# Variants of a minibinder against FliW

The target was the bacterial flagellar assembly factor FliW.

Target sequence: MKINTLQFGKLEYDENQIVKFPEGILGFEELKEYLLIKTDNELFYWLTSVDNPNVAFPLIGIRLIDSEFLEKPDSEAFGIVKLDKDPLNITVNLKAPVYINQEIKEGFQTVLDEDKYPVSYQLFKED

Starting minibinder sequence: SKLLPPKMQENMMILAVLVGKWTFQEGLQEGKTDEEIMQEVVKNYKTYMNVLARMSGLKFKNLQEKGEKLFEEFKAQQ

Folding the sequences together gives this model.
């Protein structure tokens, strides 16, 4: 199967690679099927909609930012990255993590009740 | 808290190329000229590499030329 993405051009995938989001992602609830595309390194994934490949979410594993972040059983927690042309403006949404279980190919997004996780965590800071 | 893990410098170089690709595709969709797109690709690539240089203490040469080469590579992939 093939899709044409803005970020990567044409991609080939097998139907068994589809990750299902029964509740969708906030703001895009109608989009239920995604590919989790991994770059050559482990830092950065892309969650690309199969039905609308122009919709894609860059993901970073939250434990790379907070090693004590509580994950769910069999699921890794990701923060959605808001890319920017200035890397100092790149943010990660830690308030509404995306959980993905790659064994059953299912994911969901939830909003945390805790105040310590910001919506716009600055990824690259100059101290 | 800590910035990213120690290998993040390496990943920033990957991000610099990726933002260049995104800048290129965005410019095509917006109907910009090749000249406009090249200038934006080079600018955004250099911004990323300059931040990497500041955060790592590394120095990079010929960033203008490297950004222009990336533009030509992206154009050839179309």
């Amino acid at each position: 199967m093939k899709i044409n993405t803005l970020q990567f051009g044409k991609l080939e995938y097998d139907e068994n690679q589809i990750v299902k989001f029964p509740e969708g992602i906030l703001g895009f609830e109608e989009l239920k099927e995604y590919l989790l595309i991994k770059t050559d390194n482990e830092l950065f994934y892309w969650l690309t909609s199969v039905d609308n490949p122009n919709v894609a979410f860059p993901l970073i594993g939250i434990r790379l930012i907070d090693s004590e972040f509580l994950e769910k059983p069999d699921s890794e927690a990701f923060g959605i990255v808001k890319l920017d042309k200035d890397p100092l403006n790149i943010t990660v949404n830690l308030k509404a993590p995306v959980y993905i279980n790659q064994e059953i190919k299912e994911g969901f997004q939830t909003v945390l009740d805790e105040d310590k996780y910001p919506v716009s965590y600055q990824l690259f800071k100059e101290d | 808290s800590k910035l990213l893990p120690p290998k993040m410098q390496e990943n920033m170089m990957i991000l610099a190329v990726l933002v260049g690709k995104w800048t290129f595709q965005e410019g095509l969709q917006e109907g910009k000229t090749d000249e406009e797109i090249m200038q934006e690709v080079v600018k955004n690539y250099k911004t990323y590499m300059n931040v990497l240089a500041r955060m790592s203490g590394l120095k990079f040469k010929n960033l203008q030329e490297k950004g222009e080469k990336l533009f030509e590579e992206f154009k050839a992939q179309q």

All structures and binding effects described here were predicted by computation, and none was measured.

1. The starting sequence served as the working design, against which the first variant, Met55Val, was ranked. Met55, in helix 2 of the binder, lay against the target's Phe124. When the mutation was introduced, the predicted complex was much weaker, and methionine was kept. The variant could not be placed reliably on the target. Valine is short, branches close to the backbone and suits helices less well, so it may have fallen short of the surface that methionine reached.

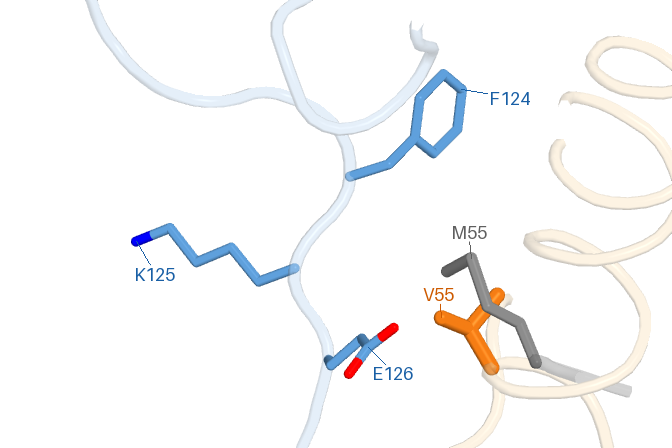
The binder's Met55Val mutation, with the old side chain in gray, the new one in orange, and target residues Phe124, Lys125 and Glu126 in blue. The close-ups each come from a single predicted structure, whose polar contacts are dashed; the description keeps to bonds found in a majority of the models.

2. Ile14Ala trimmed a side chain in the binder's helix 1 that rested on the target's Asn41. Predicted binding under this mutation was preserved, and with no gain the working design stayed as it was. Alanine still touched the same asparagine, which suggested that the extra bulk of isoleucine contributed little.

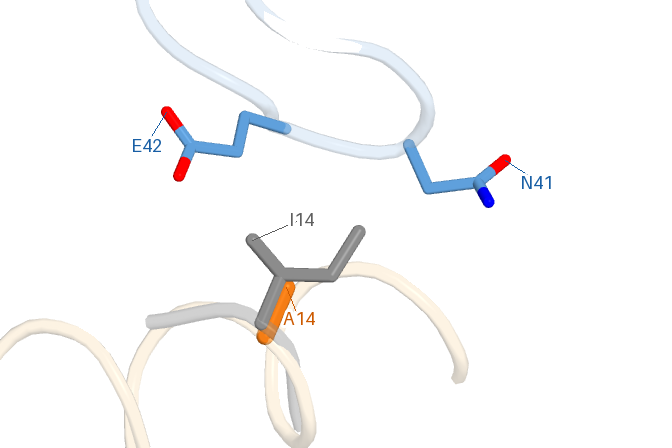
Ile14Ala in the binder, beside target residues Asn41 and Glu42.

3. Met12Tyr placed an aromatic ring in helix 1, where the binder's methionine contacted Pro87 and Phe124 of the target. Binding after this change was expected to be reduced, and the variant was set aside. No dependable model of its complex emerged. A rigid ring with a polar tip may have fitted this nonpolar site less readily than a flexible chain.

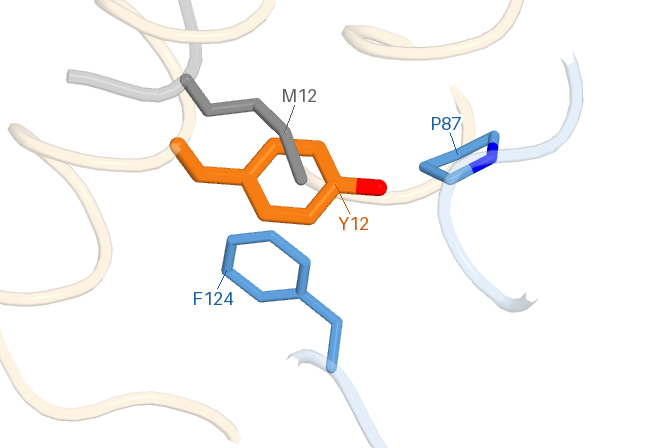
Met12Tyr, shown with Pro87 and Phe124 of the target.

4. Arg54Glu reversed the charge of a helix 2 residue that formed a salt bridge with the target's Glu126. Predicted affinity fell sharply, so arginine was retained. The binding mode of the variant was uncertain, but the likely cost was the exchange of an attractive pair for two negative charges close together.

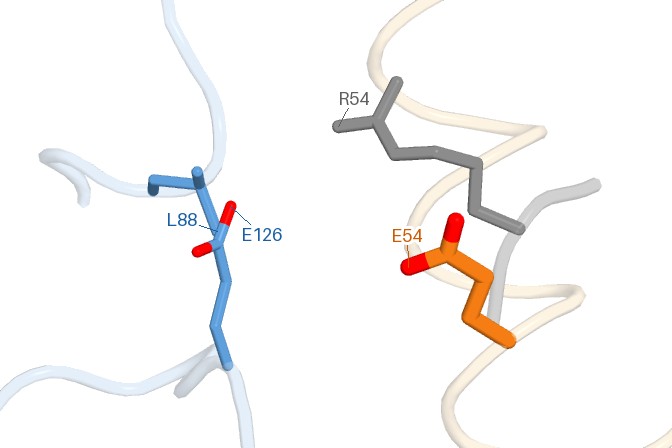
Arg54Glu, with the target's Leu88 and Glu126.

5. Tyr48Phe removed a single hydroxyl group from helix 2. The binder's tyrosine formed a hydrogen bond to the backbone of the target's Asp84 and nestled against its Lys85, Pro87 and Ile90. When phenylalanine was introduced, the modelled complex was weaker, and the mutation was dropped. The new contacts could not be assigned with confidence. Since the ring was unchanged, loss of the hydrogen bond was the simplest explanation.

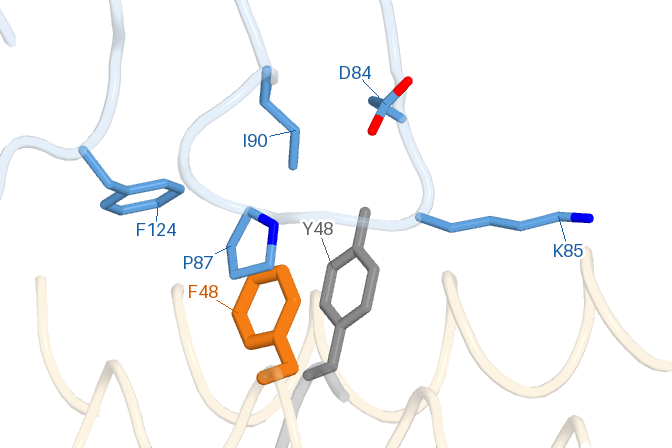
Tyr48Phe among target residues Asp84, Lys85, Pro87, Ile90 and Phe124.

6. Arg54His offered a different replacement for the binder arginine that paired with the target's Glu126. Computed binding under this mutation was severely impaired, and arginine again stayed. No trustworthy arrangement of the two proteins was obtained. Histidine is shorter and mostly uncharged at neutral pH, so the result implied that losing the long, positive side chain was costly even without charge repulsion.

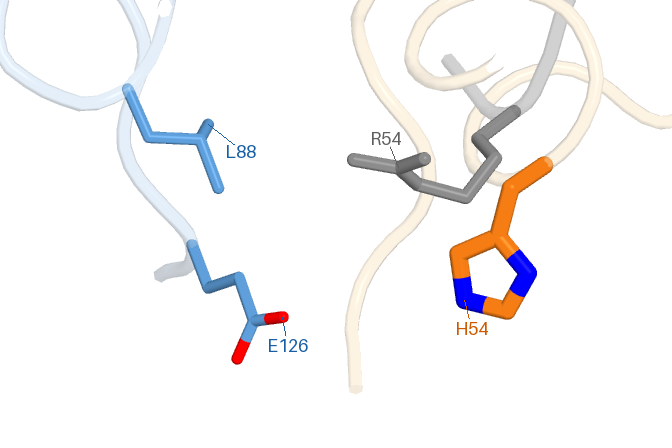
Arg54His, with Leu88 and Glu126 of the target.

7. Glu26Ser took an acidic group out of helix 1, where it had made a salt bridge with the target's Lys85. Binding after the substitution was predicted to decline, and the working design was left unaltered. The variant's position on the target remained unresolved. Serine has neither the charge nor the reach of glutamate and probably offered the lysine less attraction.

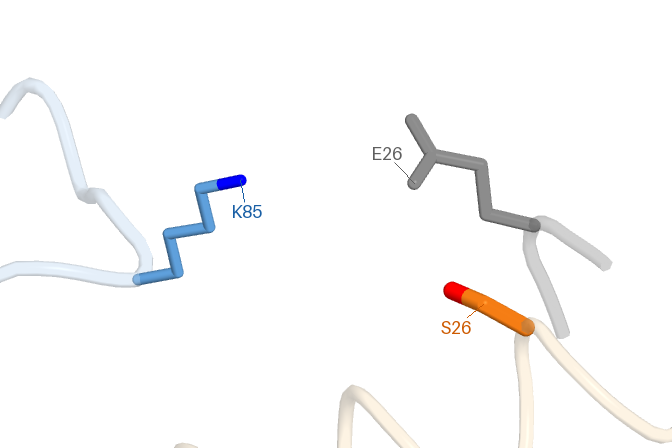
Glu26Ser and the target's Lys85.

8. Trp22Leu replaced a large aromatic residue of helix 1, which leaned on the target's Leu83, with a smaller aliphatic one. Predicted affinity improved, and this variant became the working design. The new leucine only grazed Leu83. Elsewhere, the binder's Tyr48 gained a contact with the target's Asp86, while its Glu26 lost the salt bridge to the target's Lys85. These contacts did not clearly explain the gain, although removing the bulky indole may have let the helices settle differently.

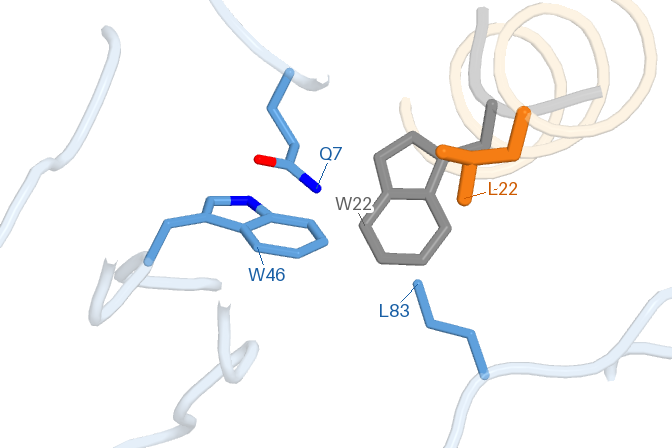
Trp22Leu, shown with target residues Gln7, Trp46 and Leu83.

9. Gln25Leu was made in helix 1 of the design now carrying Leu22. The binder's glutamine formed a hydrogen bond with the backbone of the target's Leu6. When the mutation was introduced, the complex was predicted to be far weaker, and glutamine was kept. No reliable structure was available for the variant. A leucine side chain cannot make that hydrogen bond, on which this particular design may have depended.

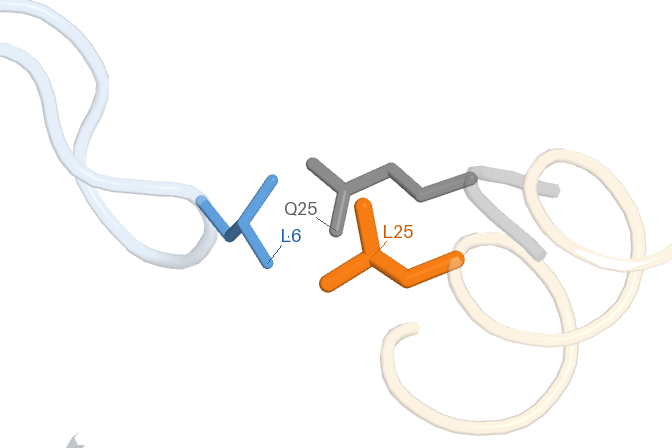
Gln25Leu next to Leu6 of the target.

10. Leu15Lys put a charge into helix 1 at a position that touched the target's Phe44 and Phe124. Modelled binding under this mutation was greatly impaired, and the variant was discarded. Its contacts were too uncertain to describe. Holding a lysine against two phenylalanines would probably have stripped water from its charged tip while sacrificing the hydrophobic fit of leucine.

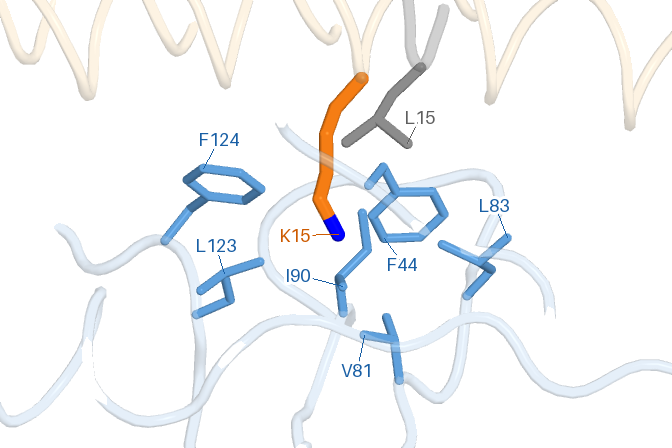
Leu15Lys among the target's Phe44, Val81, Leu83, Ile90, Leu123 and Phe124.

11. Met55Leu altered the helix 2 methionine, which in the current working design lay against the target's Glu126. Binding after this exchange was expected to be reduced, so it was not adopted. Leucine maintained the contact with Glu126, but the binder's Tyr48 lost its contact with the target's Asp86. Together with the valine variant, this suggested that the position preferred a long, unbranched side chain, and that hydrophobicity alone was insufficient.

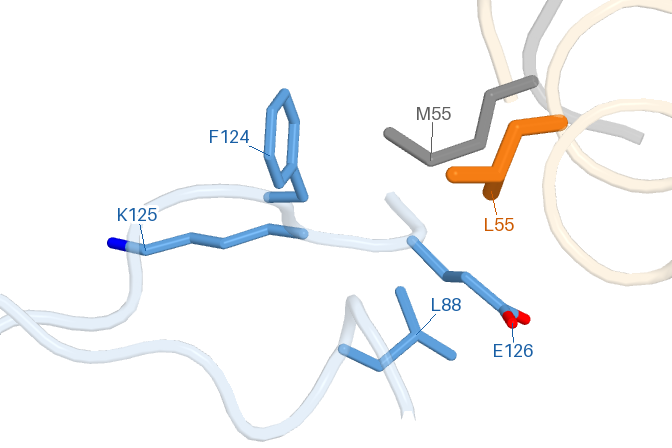
Met55Leu, with target residues Leu88, Phe124, Lys125 and Glu126.

12. Met12Tyr was tried again, this time alongside the binder's Leu22. The methionine still contacted the target's Pro87 and Phe124. Computed affinity dropped steeply, and the working design stood. As before, the complex could not be modelled with confidence. A loss in both backgrounds pointed to a local mismatch between tyrosine and this site.

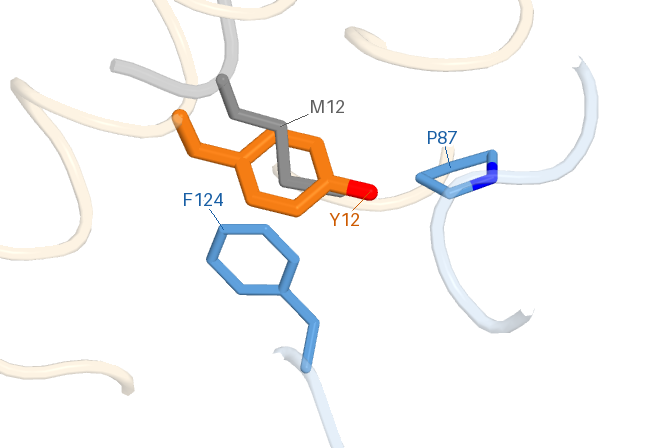
Met12Tyr in the Leu22 binder, with the target's Pro87 and Phe124.

13. Ile14Met put a longer, more flexible side chain at the helix 1 position adjoining the target's Asn41. When methionine was introduced, the predicted complex was weaker, and isoleucine was retained. The contact with Asn41 persisted, but the binder's Met12 no longer reached the target's Pro87. Because alanine had been tolerated, the added length may have disturbed the seating of the helix.

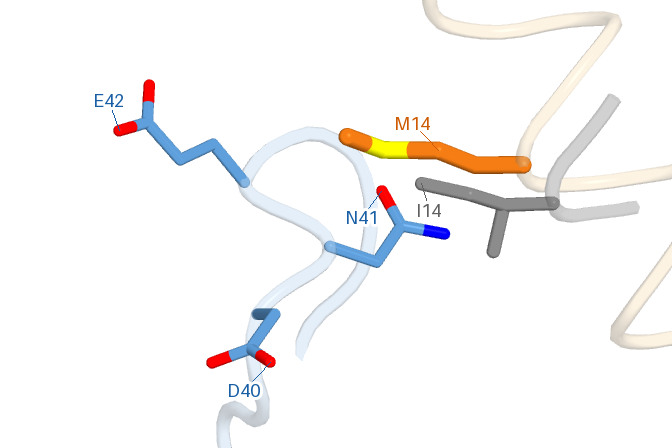
Ile14Met beside Asp40, Asn41 and Glu42 of the target.

14. Met12Leu was a more conservative change to the helix 1 residue that spanned the target's Pro87 and Phe124. Predicted binding under this mutation was impaired, and it was not carried forward. Leucine kept the contact with the phenylalanine but lost the one with the proline. Methionine apparently combined a reach that leucine lacked with a flexibility that tyrosine lacked.

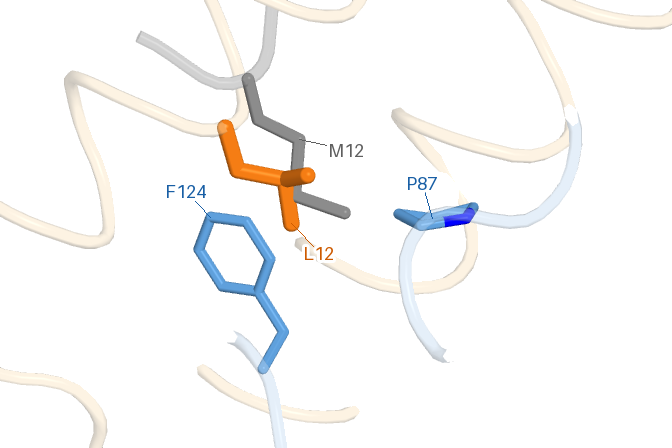
Met12Leu, shown with target residues Pro87 and Phe124.

15. Thr47Asn exchanged one small polar residue for another in helix 2, where threonine made only glancing contact with the target's Lys85, Asp86 and Pro87. Binding after the mutation was computed to be essentially unchanged, and threonine remained. Asparagine brushed just the lysine and the aspartate. Neither side chain seemed engaged closely enough for the exchange to matter.

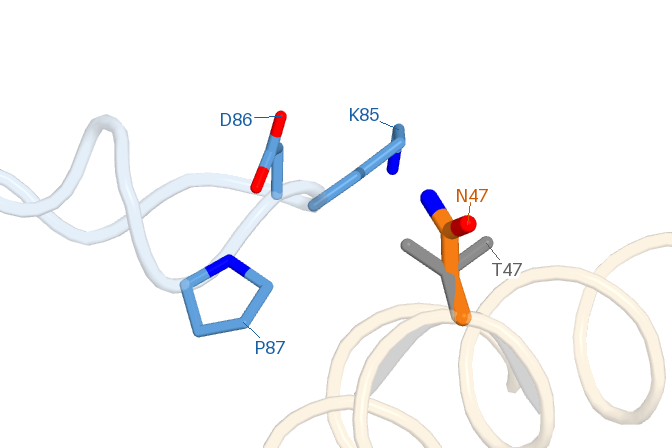
Thr47Asn, with the target's Lys85, Asp86 and Pro87.

16. Lys2Gln removed a positive charge from the loop at the binder's amino terminus, where the residue was linked to the target's Asp127 by a backbone hydrogen bond. Predicted affinity was reduced, and lysine was kept. Glutamine made only faint contact with the aspartate, and the hydrogen bond was gone. The lysine's charge may have helped to hold the loop near the acidic end of the target.

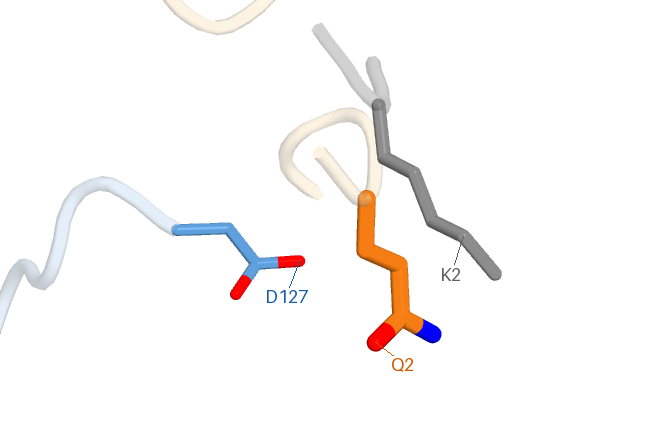
Lys2Gln and Asp127 of the target.

17. Asn44Val substituted a nonpolar side chain for a helix 2 amide that scarcely met the target's Lys85. When valine was introduced, the modelled complex was much tighter, and the mutation joined Trp22Leu in the working design. Valine packed against Lys85, and the binder's Val19 and Thr23 gained contacts with that same lysine. The binder's Leu4 also came to rest on the target's Phe124. Lysine has a long hydrocarbon stem beneath its charge, and a snugger, less polar surround for this stem plausibly accounted for the gain.

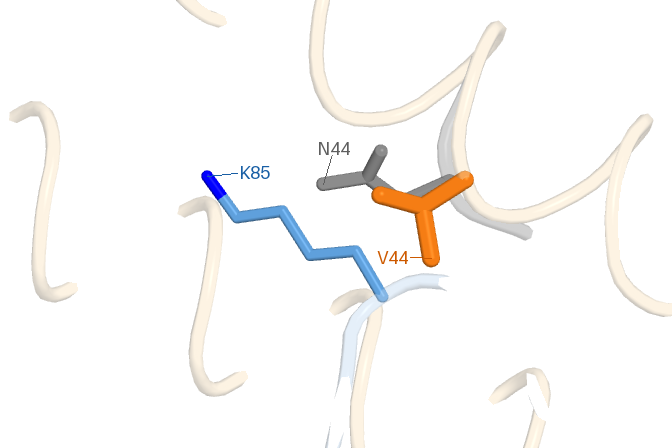
Asn44Val beside the target's Lys85.

18. Asn11Leu replaced a polar residue of helix 1 that, in the working design, lay against the target's Leu43. Predicted binding under this mutation was improved, and it was carried forward. Leucine contacted the target's Phe44 and Phe124 as well as Leu43. The binder's Lys7 and Met8 gained contacts with the target's Leu64, and Met8 also with its Leu123, although the binder's Leu15 parted from Leu43. The new side chain probably extended the hydrophobic face that helix 1 presented to these nonpolar residues.

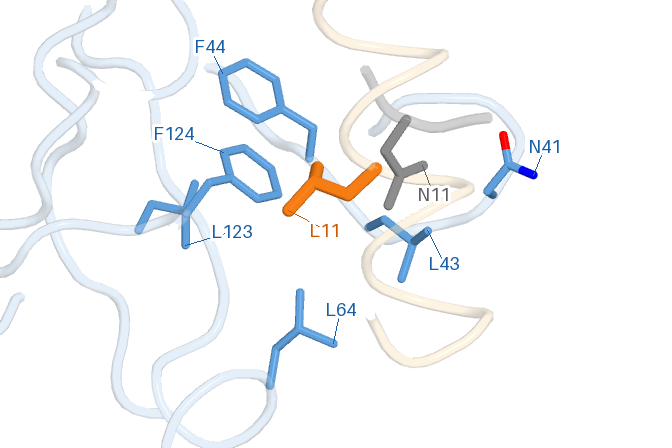
Asn11Leu among target residues Asn41, Leu43, Phe44, Leu64, Leu123 and Phe124.

19. Gln25Leu was repeated in the binder that now carried Leu11, Leu22 and Val44. The glutamine still formed its hydrogen bond to the backbone of the target's Leu6. Binding after the mutation was predicted to be about the same, so the working design kept glutamine. The new side chain rested against Leu6 without that bond. The contrast with variant 9 suggested that better packing elsewhere had made the hydrogen bond dispensable.

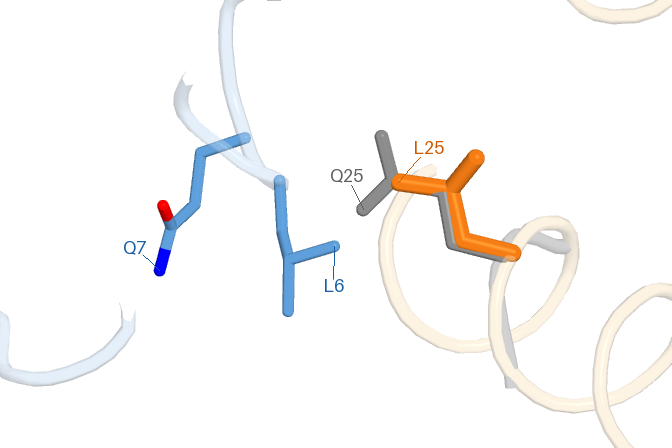
Gln25Leu, with Leu6 and Gln7 of the target.

The highest-ranked design was variant 18, which combined Asn11Leu, Trp22Leu and Asn44Val. It was predicted to bind far better than the starting design, and its interface was modelled with confidence.

Final sequence: SKLLPPKMQELMMILAVLVGKLTFQEGLQEGKTDEEIMQEVVKVYKTYMNVLARMSGLKFKNLQEKGEKLFEEFKAQQ

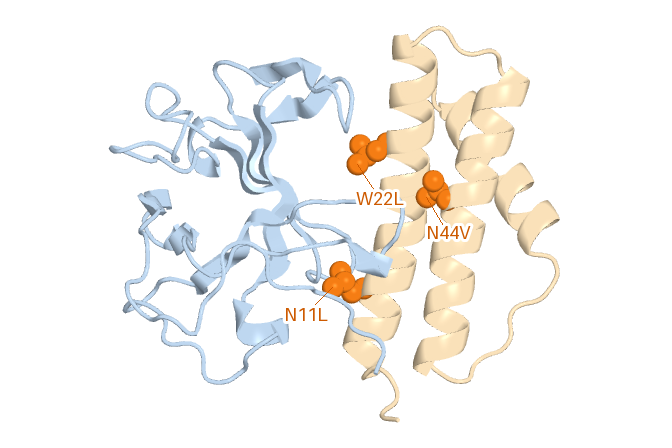
The whole final complex, with FliW in pale blue, the binder in pale orange, and the side chains that differ from the start as orange spheres.

Taken together, the predictions favored a binder with a continuous hydrophobic face directed at the target's Phe44 and Phe124. Leucine suited binder positions 11 and 15, each of which touched both rings. Methionine was preferred to every alternative tried at binder positions 12 and 55, probably for its reach and flexibility. Around the target's loop from Leu83 to Asp86, the predictions favored valine at binder position 44, packed against the target's Lys85, and leucine over tryptophan at position 22.

The favored polar residues on the binder were Tyr48, whose hydroxyl could bond to the backbone of the target's Asp84, and Arg54, Glu26 and Lys2, whose charges complemented the target's Glu126, Lys85 and Asp127, respectively. The Glu26 salt bridge, lost in variant 8, was present again in the final model. There was more latitude at binder position 14, which accepted alanine though not methionine, and at position 47, which accepted asparagine. The predictions argued most strongly against lysine at binder position 15, tyrosine at 12, valine at 55, loss of the arginine at 54, and replacement of the glutamine at 25 before the packing elsewhere had been improved.